# Nineteen Designs Against One Face of a YCII-Related Domain Protein

Our target is the YCII-related domain-containing protein from Bacteria, and our binder is a nanobody.

Target sequence: MQFIVIGRDGTDEGAMARRQAVRDNHLALAQKLKAEGKMLYAAALLDEEERMVGSAMFMEFEDRAALDAWLDVEPYIIGDVWRDIEVTQCKIPSFIKP

Starting nanobody: DVQLVESGGGSVQAGGSLRLSCAASGRTSSIHMSAWFRQAPGKEREFVVAIALSRGRISYADSVKGRFTISVDNAKDTVYLQMNSLKPEDTAVYYCAALVPDPDGTRYRKYWGLGTQVTVSS

Folding the sequences together gives this model.
């Protein structure tokens, strides 16, 4: 099952500091998920001033329960970076899929 | 929607113990993850502990591992934080948080309590 996952950061003054505090842990998990074929694409969302304000990811899991297991340990969730998370099931055309 | 109310904060000497409670109301059966955060004066809010309710996975911050224990009473919709061997560095406002999906599972939102003060004196 494939998903688009969009995490949106808080809009308060502390939001960037919280992202920076756990970014190394987030990237470490992201590298592991990529190596396992579970994180297909990822990008930081930027505002007009090119500040990071969220994350967008294309994810692939066996089922919804496996996606939820990822959310249990995601450093940007645990570290209070993403305050709003959208999960949309999707289908990536095979010729697009990395 | 979910409402969270913390209780059990107070003042204690170093080496002492406190137990915090987080009582949840509303769509409590839908809660995906419960957590404790803390914020000391002049510092950013920091992670303390989280429990993924369906899987029972617990993650502790290194600074509290071995001293703090999270537990859940599902009958009371209440999450507890047992804090032992308290240090002055543990002085903070402690916040309960819950990550809750919408009924259709397409959106997760974080809900916060108002916090309870913990003061640990030397």
């Amino acid at each position: 099952m494939q998903f688009i996952v969009i995490g949106r950061d808080g809009t308060d003054e502390g939001a960037m500091a919280r992202r920076q505090a756990v970014r190394d842990n987030h990237l470490a998990l992201a590298q592991k998920l990529k190596a396992e074929g579970k994180m297909l694409y990822a990008a930081a969302l930027l505002d007009e001033e090119e500040r990071m304000v969220g994350s967008a990811m294309f994810m692939e899991f066996e089922d919804r329960a496996a996606l939820d297991a990822w959310l249990d340990v995601e450093p940007y969730i645990i570290g209070d970076v993403w305050r709003d998370i959208e999960v949309t099931q999707c289908k990536i055309p095979s010729f697009i899929k990395p | 929607d979910v409402q969270l109310v913390e209780s059990g904060g107070g003042s204690v000497q170093a080496g002492g113990s406190l137990r915090l409670s987080c009582a949840a109301s509303g769509r409590t059966s839908s809660i995906h993850m419960s957590a404790w955060f803390r914020q000391a004066p002049g510092k950013e809010r920091e992670f303390v502990v989280a429990i993924a309710l369906s899987r029972g996975r617990i993650s502790y911050a290194d600074s509290v591992k071995g001293r703090f224990t999270i537990s859940v009473d599902n009958a009371k919709d209440t999450v507890y934080l047992q804090m032992n061997s308290l240090k002055p560095e543990d002085t903070a406002v402690y916040y309960c948080a819950a990550l809750v999906p919408d009924p259709d599972g397409t959106r997760y939102r974080k809900y916060w309590g108002l916090g309870t003060q913990v003061t640990v004196s030397s």

Every structure and every binding outcome in this talk is computed, not measured, so take each effect as a prediction read from models.

## 1. H32Y

The first edit, H32Y, sits in CDR1 of the nanobody. Provided H32Y is present, the binder's predicted hold on the target stays about the same, so the baseline doesn't change. His32 packs against the target's Asp68 and hydrogen-bonds to Asp72. Tyr32 keeps the Asp72 bond, adds one to the backbone of Asp68 and leans on Leu71. Meanwhile the binder's Tyr108 loses its own hydrogen bond to Asp68. Perhaps the polar gain and the polar loss simply offset each other.

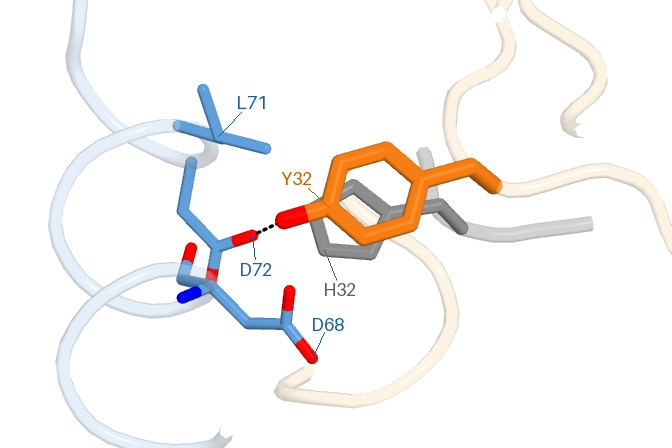
H32Y in close-up, with the old side chain in gray, the new one in orange and the target's Asp68, Leu71 and Asp72 in blue. These views use one predicted model apiece and draw its polar contacts as dashes; the discussion ignores those that don't recur across predictions.

## 2. R55Y

Next comes R55Y, in CDR2. Due to R55Y, the predicted interaction is undermined, and the baseline stays put. Arg55 does three jobs: it hydrogen-bonds to the backbone of the target's Ala65, packs on Ala69 and forms a salt bridge with Asp72. Tyr55 makes only glancing contact with Ala65, Asp68 and Asp72. The likely reason is charge: tyrosine is neutral and can't replace arginine's salt bridge to an acid.

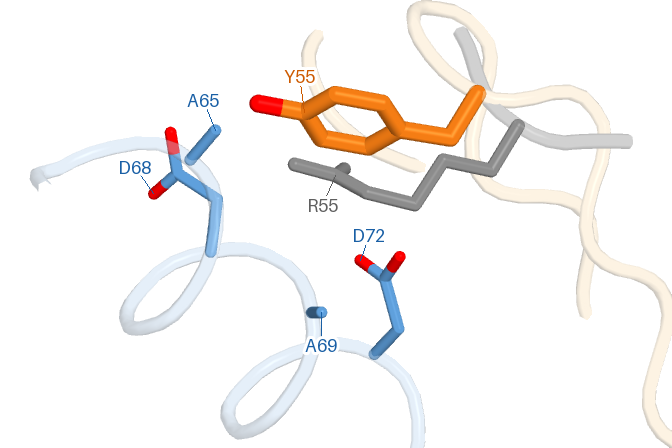
R55Y in close-up, with the target's Ala65, Asp68, Ala69 and Asp72.

## 3. R55M, R107K and Y108V

This design makes three edits at once: R55M in CDR2, and R107K and Y108V in CDR3. Versus the baseline, the trio is predicted to bind far worse, so it is dropped. The model doesn't settle on a trustworthy placement for the changed residues, so we have no new contacts to read. We do know what the baseline had there: Arg55 paired with the target's Asp72, Arg107 paired with Asp84, and Tyr108 packed on Leu71, Ile85 and Val87. R55M removes a positive charge facing an acid, which may contribute, but the three edits can't be separated.

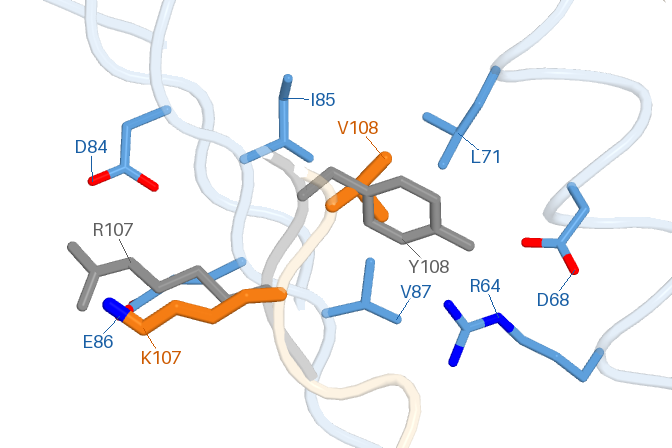
Y108V and R107K in close-up, with the target's Arg64, Asp68, Leu71, Asp84, Ile85, Glu86 and Val87.

## 4. R107L

Here we have a single edit in CDR3, R107L. Seemingly, the variant's predicted affinity for the target is about the same as the baseline's, and the baseline is kept. Arg107 packs on the target's Asp84 and forms a salt bridge with it. Leu107 gives that up and packs on Glu86 instead. One plausible reason the loss is tolerated is that the binder's Arg109 also pairs with Asp84, so that acid still has a positive partner.

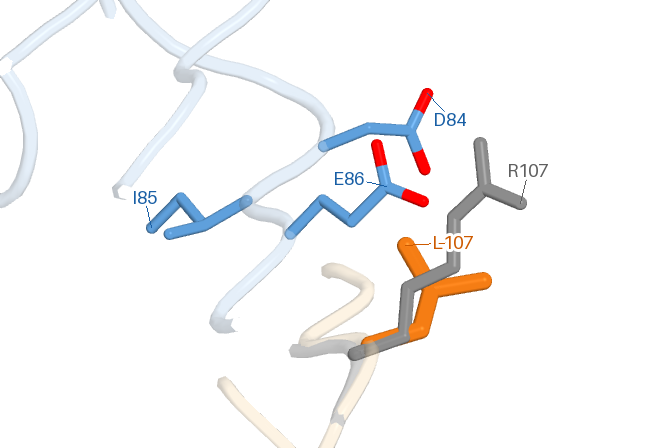
R107L in close-up, with the target's Asp84, Ile85 and Glu86.

## 5. R57T

Back to CDR2 for R57T. Provided this edit is present, the binder's hold on the target is predicted to tighten, and R57T is carried forward into a new baseline. Arg57 packs on the target's Val73; Thr57 only grazes Asp72 and Val73. So the design improves while losing contact, and the contact list alone doesn't explain why. A tentative thought is that a charged arginine gains little from resting on a greasy valine, so a smaller, neutral side chain gives up little.

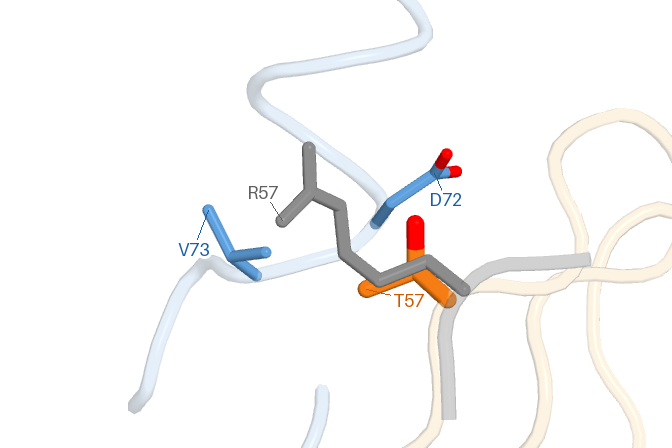
R57T in close-up, with the target's Asp72 and Val73.

## 6. L99Q and G105W

Now two CDR3 edits together, L99Q and G105W. Due to this pair, the predicted interaction is badly undermined, and the baseline stands. Leu99 packed on the target's Ile85, while Gln99 merely brushes Ile77 and Ile85. At 105, the binder's backbone keeps its hydrogen bond to Arg64, and the new tryptophan ring packs on that same arginine. Swapping oily leucine for polar glutamine beside isoleucines may well cost something, but the bulky tryptophan arrived at the same time, so neither edit takes the blame alone.

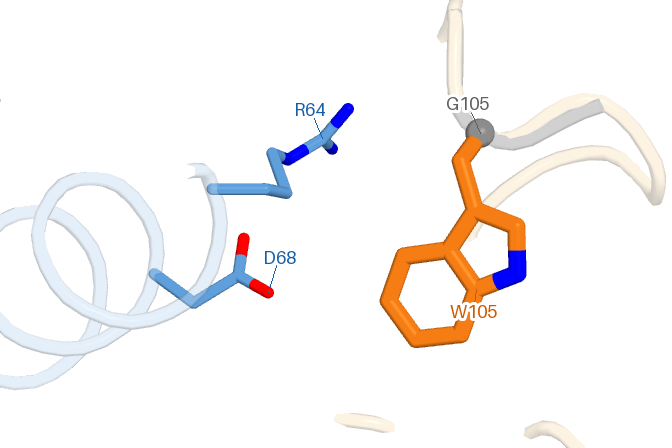
G105W in close-up, with the target's Arg64 and Asp68.

## 7. Y108E

One edit this time: Y108E, in CDR3. Versus the baseline, Y108E is predicted to bind worse, so Tyr108 remains. That tyrosine hydrogen-bonds to the target's Arg64 and Asp68 and packs on Leu71, Ile85 and Val87. Glu108 keeps only the backbone-to-backbone hydrogen bond with Ile85, and its negative charge now sits close to Asp68. Like charges repel, and a charged group is a poor match for an oily patch; together these probably account for the drop.

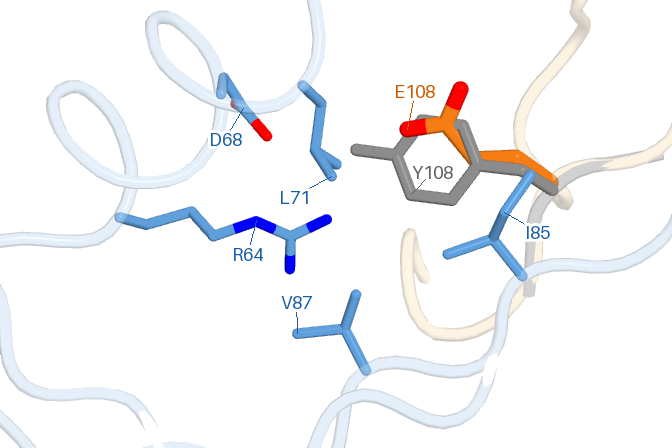
Y108E in close-up, with the target's Arg64, Asp68, Leu71, Ile85 and Val87.

## 8. Y108L

Same position, different chemistry: Y108L. Seemingly, this variant's predicted affinity is about the same as the baseline's, which stays as it was. Leu108 gives up the hydrogen bonds to the target's Arg64 and Asp68 and the packing on Val87. It keeps the packing on Leu71 and Ile85, along with the backbone pairing to Ile85. This suggests that an oily side chain large enough to cover those two residues can do much of tyrosine's work.

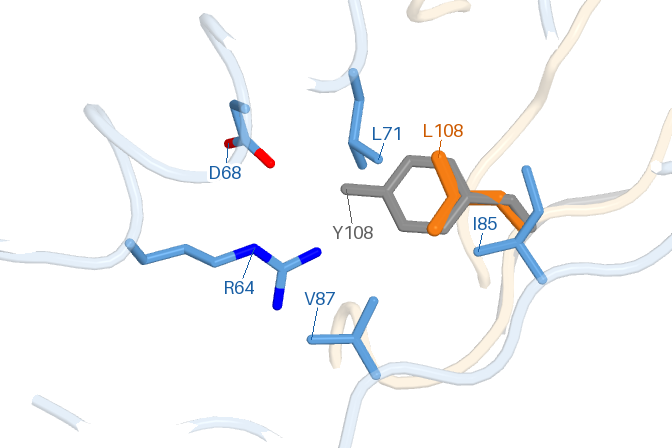
Y108L in close-up, with the target's Arg64, Asp68, Leu71, Ile85 and Val87.

## 9. R55D, Y108I and R109W

Three edits again: R55D in CDR2, with Y108I and R109W in CDR3. Provided all three are present, the binder's predicted hold loosens greatly, and the design is set aside. The model gives no reliable placement for the new side chains, so we can only reason from what was there before. Arg55 paired with the target's Asp72, and Arg109 with Asp84. The edits remove both positive charges, and R55D puts a negative one in place of the first. That is a likely source of trouble, though the share due to each edit is unknown.

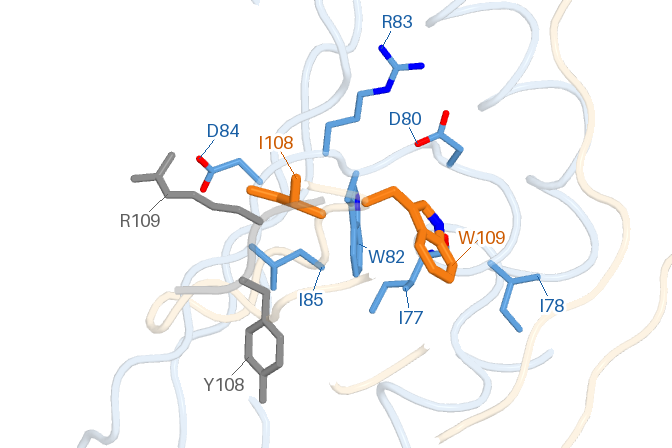
Y108I and R109W in close-up, with the variant laid onto the earlier design's pose and the target's Ile77, Ile78, Asp80, Trp82, Arg83, Asp84 and Ile85 drawn.

## 10. T106H and Y108V

Two CDR3 edits, T106H and Y108V. Due to this combination, the predicted interaction is severely undermined, and the baseline holds its place. His106 keeps the backbone-to-backbone hydrogen bond with the target's Val87. Val108 keeps its backbone bond to Ile85 but loses all the side-chain contacts Tyr108 had. Elsewhere, the binder's Met33 no longer packs on Ile77, and Arg55 loses its salt bridge with Asp72. Valine may be too small to fill tyrosine's place, but this design can't tell us which edit matters more.

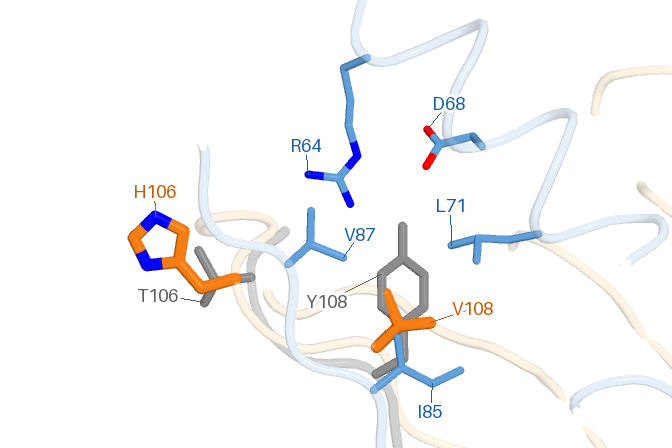
Y108V and T106H in close-up, with the target's Arg64, Asp68, Leu71, Ile85 and Val87.

## 11. Y108V

Now Y108V on its own. Versus the baseline, Y108V is predicted to bind far worse, and the baseline is unchanged. Once more, Val108 keeps only the backbone hydrogen bond with the target's Ile85, and Met33's packing on Ile77 disappears. So valine by itself is enough for a large predicted loss, although that doesn't show histidine at 106 to be harmless. Compare Leu108, which is also oily but larger, and which kept its packing on Leu71 and Ile85. Size looks like the difference.

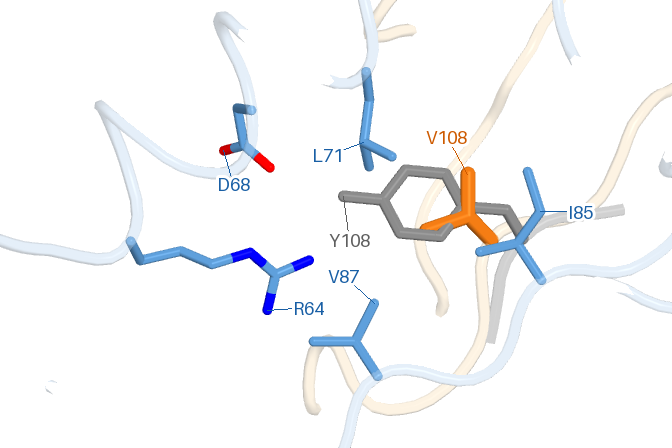
Y108V in close-up, with the target's Arg64, Asp68, Leu71, Ile85 and Val87.

## 12. A52K, T106R and R107Y

This design combines A52K in CDR2 with T106R and R107Y in CDR3. Seemingly, its predicted affinity is far lower than the baseline's, so nothing is carried forward. Yet on paper it gains contacts. Lys52 hydrogen-bonds to the backbone of the target's Asp72, and Arg106 forms a salt bridge with Glu86 and a hydrogen bond to Thr88. On the other side, Tyr107 gives up arginine's salt bridges with Asp84 and Glu86, and Met33 stops packing on Ile77. Losing those charge pairs may hurt, but the contacts don't clearly explain so large a drop.

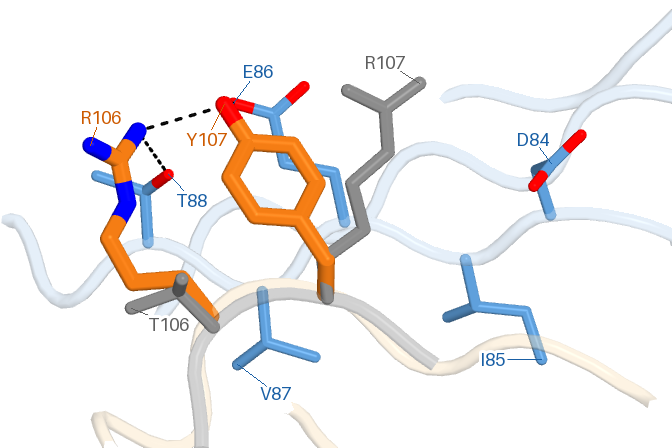
T106R and R107Y in close-up, with the target's Asp84, Ile85, Glu86, Val87 and Thr88.

## 13. R55Y, G105K and T106M

R55Y returns, now joined by G105K and T106M in CDR3. Provided these three are present, the binder's hold is predicted to loosen greatly, and the baseline survives. Tyr55 has a better seat than before, packing on the target's Ala69 and hydrogen-bonding to the backbone of Ala65, but the salt bridge with Asp72 is gone. Lys105 packs against Arg64, and Met106 keeps the backbone bond to Val87. A lysine set beside an arginine brings two positive charges together, which may add to the loss of Arg55's charge.

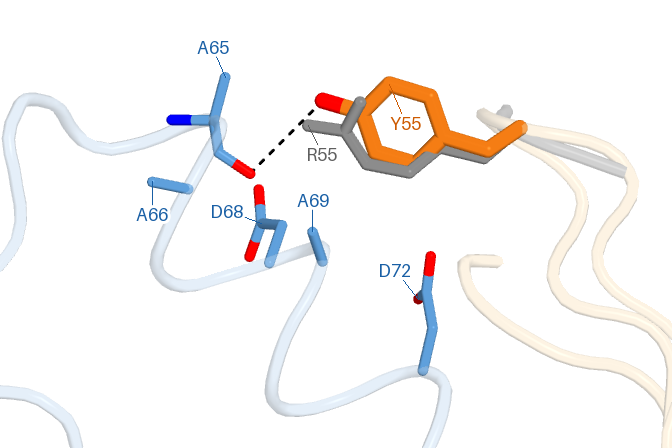
R55Y in close-up, with the target's Ala65, Ala66, Asp68, Ala69 and Asp72.

## 14. R55N and T106F

Two edits here, R55N in CDR2 and T106F in CDR3. Due to the pair, the predicted interaction is heavily undermined, and the baseline remains. Asn55 barely reaches the target's Asp72, where Arg55 had a salt bridge and also packed on Ala69. Phe106 retains the backbone hydrogen bond with Val87, and the binder's Arg107 picks up packing on Asp84. Asparagine is shorter than arginine and uncharged, which fits the lost contacts, though phenylalanine's part can't be ruled out.

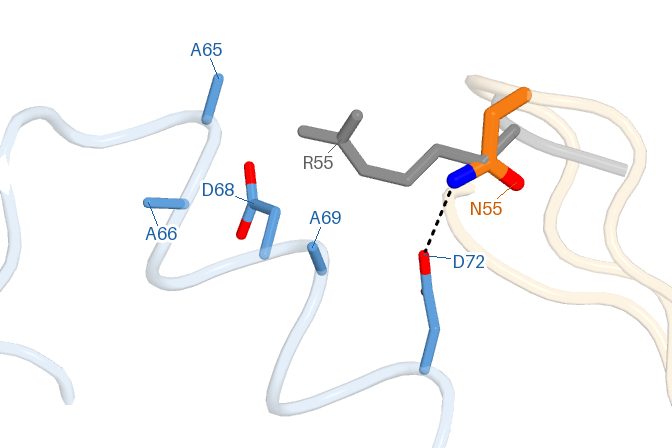
R55N in close-up, with the target's Ala65, Ala66, Asp68, Ala69 and Asp72.

## 15. T106S, Y108F and K110R

Three CDR3 edits together: T106S, Y108F and K110R. Versus the baseline, this trio is predicted to bind better, and all three edits are carried forward. Ser106 keeps the backbone bond to the target's Val87. Phe108 drops tyrosine's hydrogen bonds to Arg64 and Asp68 but keeps all its packing on Leu71, Ile85 and Val87. Arg110 holds lysine's salt bridge with Asp80, packs on that residue too, and hydrogen-bonds to the backbone of Ile77. Arginine's extra contacts may help, but the gain belongs to the trio.

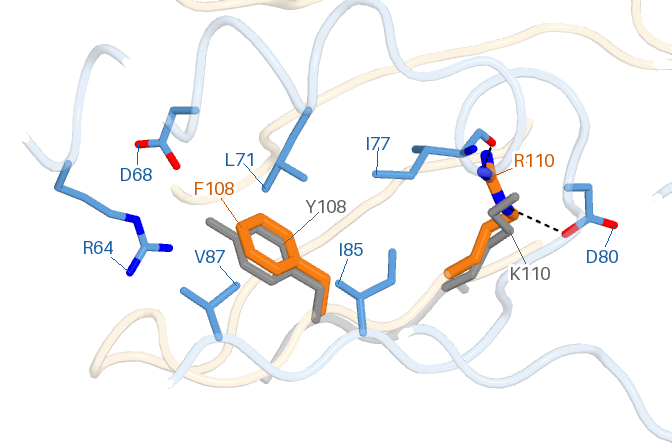
Y108F and K110R in close-up, with the target's Arg64, Asp68, Leu71, Ile77, Asp80, Ile85 and Val87.

## 16. F108L

With phenylalanine now at 108, we try F108L. Seemingly, the variant's predicted affinity is about the same as the new baseline's, and Phe108 stays. Leu108 packs on the target's Leu71 and Ile85 and keeps the backbone bond to Ile85, but loses Val87. Arg110 also stops packing on Asp80. As with the earlier leucine, covering Leu71 and Ile85 seems to be enough.

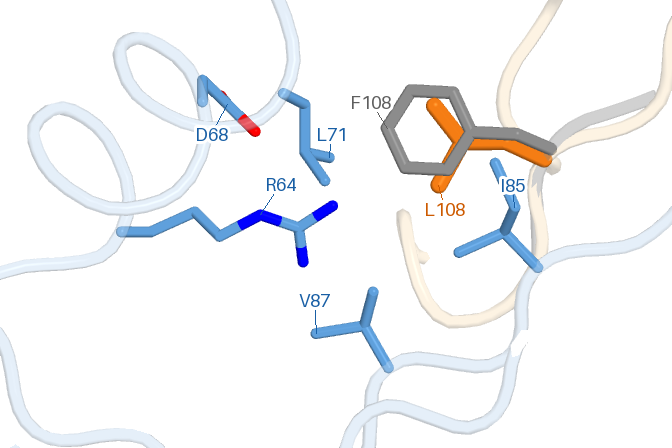
F108L in close-up, with the target's Arg64, Asp68, Leu71, Ile85 and Val87.

## 17. R55L, G105R and R110S

This design takes R55L in CDR2 with G105R and R110S in CDR3. Provided the three are present, the binder's hold is predicted to loosen greatly, and the baseline stays. Leu55 still packs on the target's Ala69 but can't pair with Asp72. Ser110 loses the salt bridge with Asp80 and gains a backbone bond with Arg83. Arg105 finds a salt bridge with Asp68, yet sits close to the like-charged Arg64. Two lost charge pairs probably outweigh one gained, though the edits remain entangled.

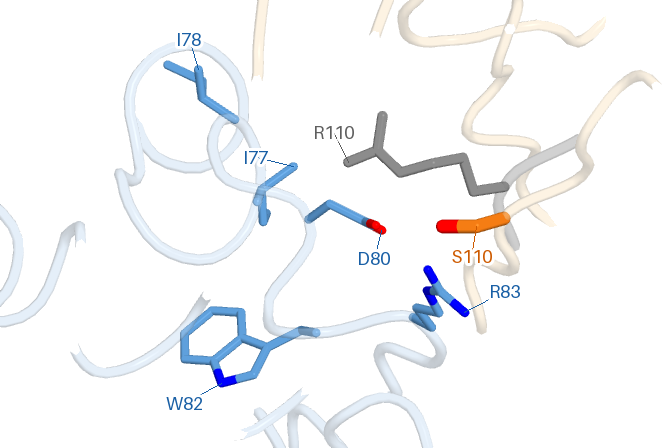
R110S in close-up, with the target's Ile77, Ile78, Asp80, Trp82 and Arg83.

## 18. H32Y and P101V

H32Y comes back, this time with P101V in CDR3. Due to the pair, the predicted interaction is reinforced, and both edits join the baseline. Tyr32 keeps the hydrogen bond to the target's Asp72 and the packing on Asp68, and adds a hydrogen bond to Asp68's backbone. Residue 101 has no steady contact with the target, either as proline or as valine. H32Y alone made little difference in the starting design, but the background has changed since, so the contacts can't say what P101V adds.

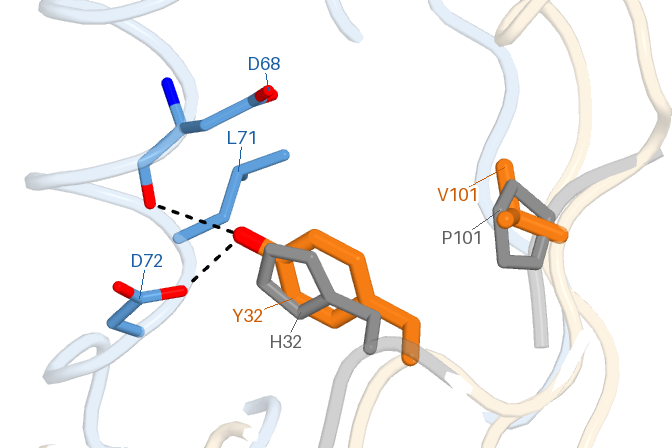
H32Y and P101V in close-up, with the target's Asp68, Leu71 and Asp72.

## 19. S106Y and R109K

Two more CDR3 edits, S106Y and R109K. Versus the baseline, the pair is predicted to bind worse, and neither edit is kept. Tyr106 holds the same backbone bond to the target's Val87, with no new side-chain contact. Lys109 packs on Asp84 but no longer forms arginine's salt bridge. Small gains appear elsewhere, with Tyr32 on Leu71 and Thr57 on Asp72. The weakened charge pairing is a reasonable suspect, but Tyr106 could share the blame.

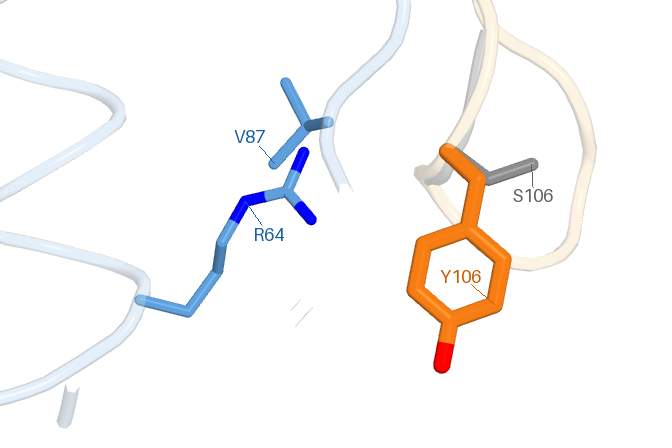
S106Y in close-up, with the target's Arg64 and Val87.

## The best design

The best design is the baseline from the eighteenth trial, carrying R57T, T106S, Y108F, K110R, H32Y and P101V. It is predicted to bind far better than the starting nanobody.

Final nanobody: DVQLVESGGGSVQAGGSLRLSCAASGRTSSIYMSAWFRQAPGKEREFVVAIALSRGTISYADSVKGRFTISVDNAKDTVYLQMNSLKPEDTAVYYCAALVVDPDGSRFRRYWGLGTQVTVSS

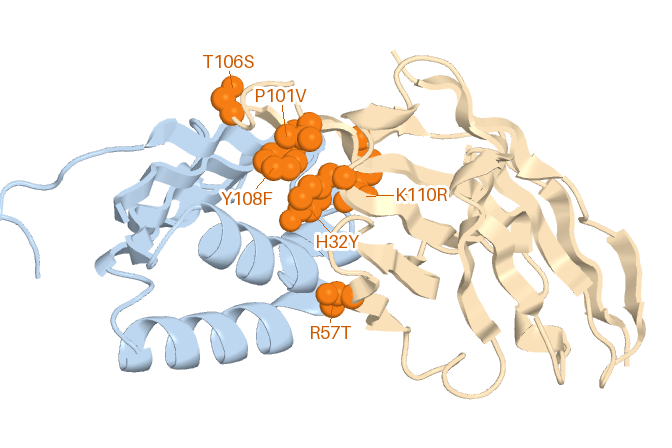
The whole final complex, with the target in pale blue, the binder in pale orange and the side chains that differ from the start as orange spheres.

## What this target wants from a binder

Start with the target's acids, because the predictions favor meeting them with positive charge. Arginine at 55, facing Asp72, is the clearest case: its replacement by tyrosine alone was predicted to weaken binding, and every combination that removed it fared far worse. Arginines at 109 and 110 face Asp84 and Asp80. Keeping them looks wise, though they were only ever changed in company. Position 107 is more forgiving, since leucine was tolerated there in the starting design.

Next, give the oily patch of Leu71, Ile85 and Val87 a large oily side chain at 108. Tyrosine, phenylalanine and leucine all serve; valine looks too small, and glutamate brings the wrong charge.

At 32, tyrosine suits the edge formed by Asp68 and Asp72, although its benefit appeared only alongside P101V. At 57, small, neutral threonine is favored over arginine.

At 105 and 106, the binder's backbone makes the lasting contacts. Glycine and serine are the safe choices, as the larger side chains tried there all came in designs that lost ground, but never alone. Be especially wary of placing positive charge at 105, beside Arg64.

Finally, don't just count contacts. One design gained several and was still predicted to bind far worse, while R57T lost some and was predicted to improve.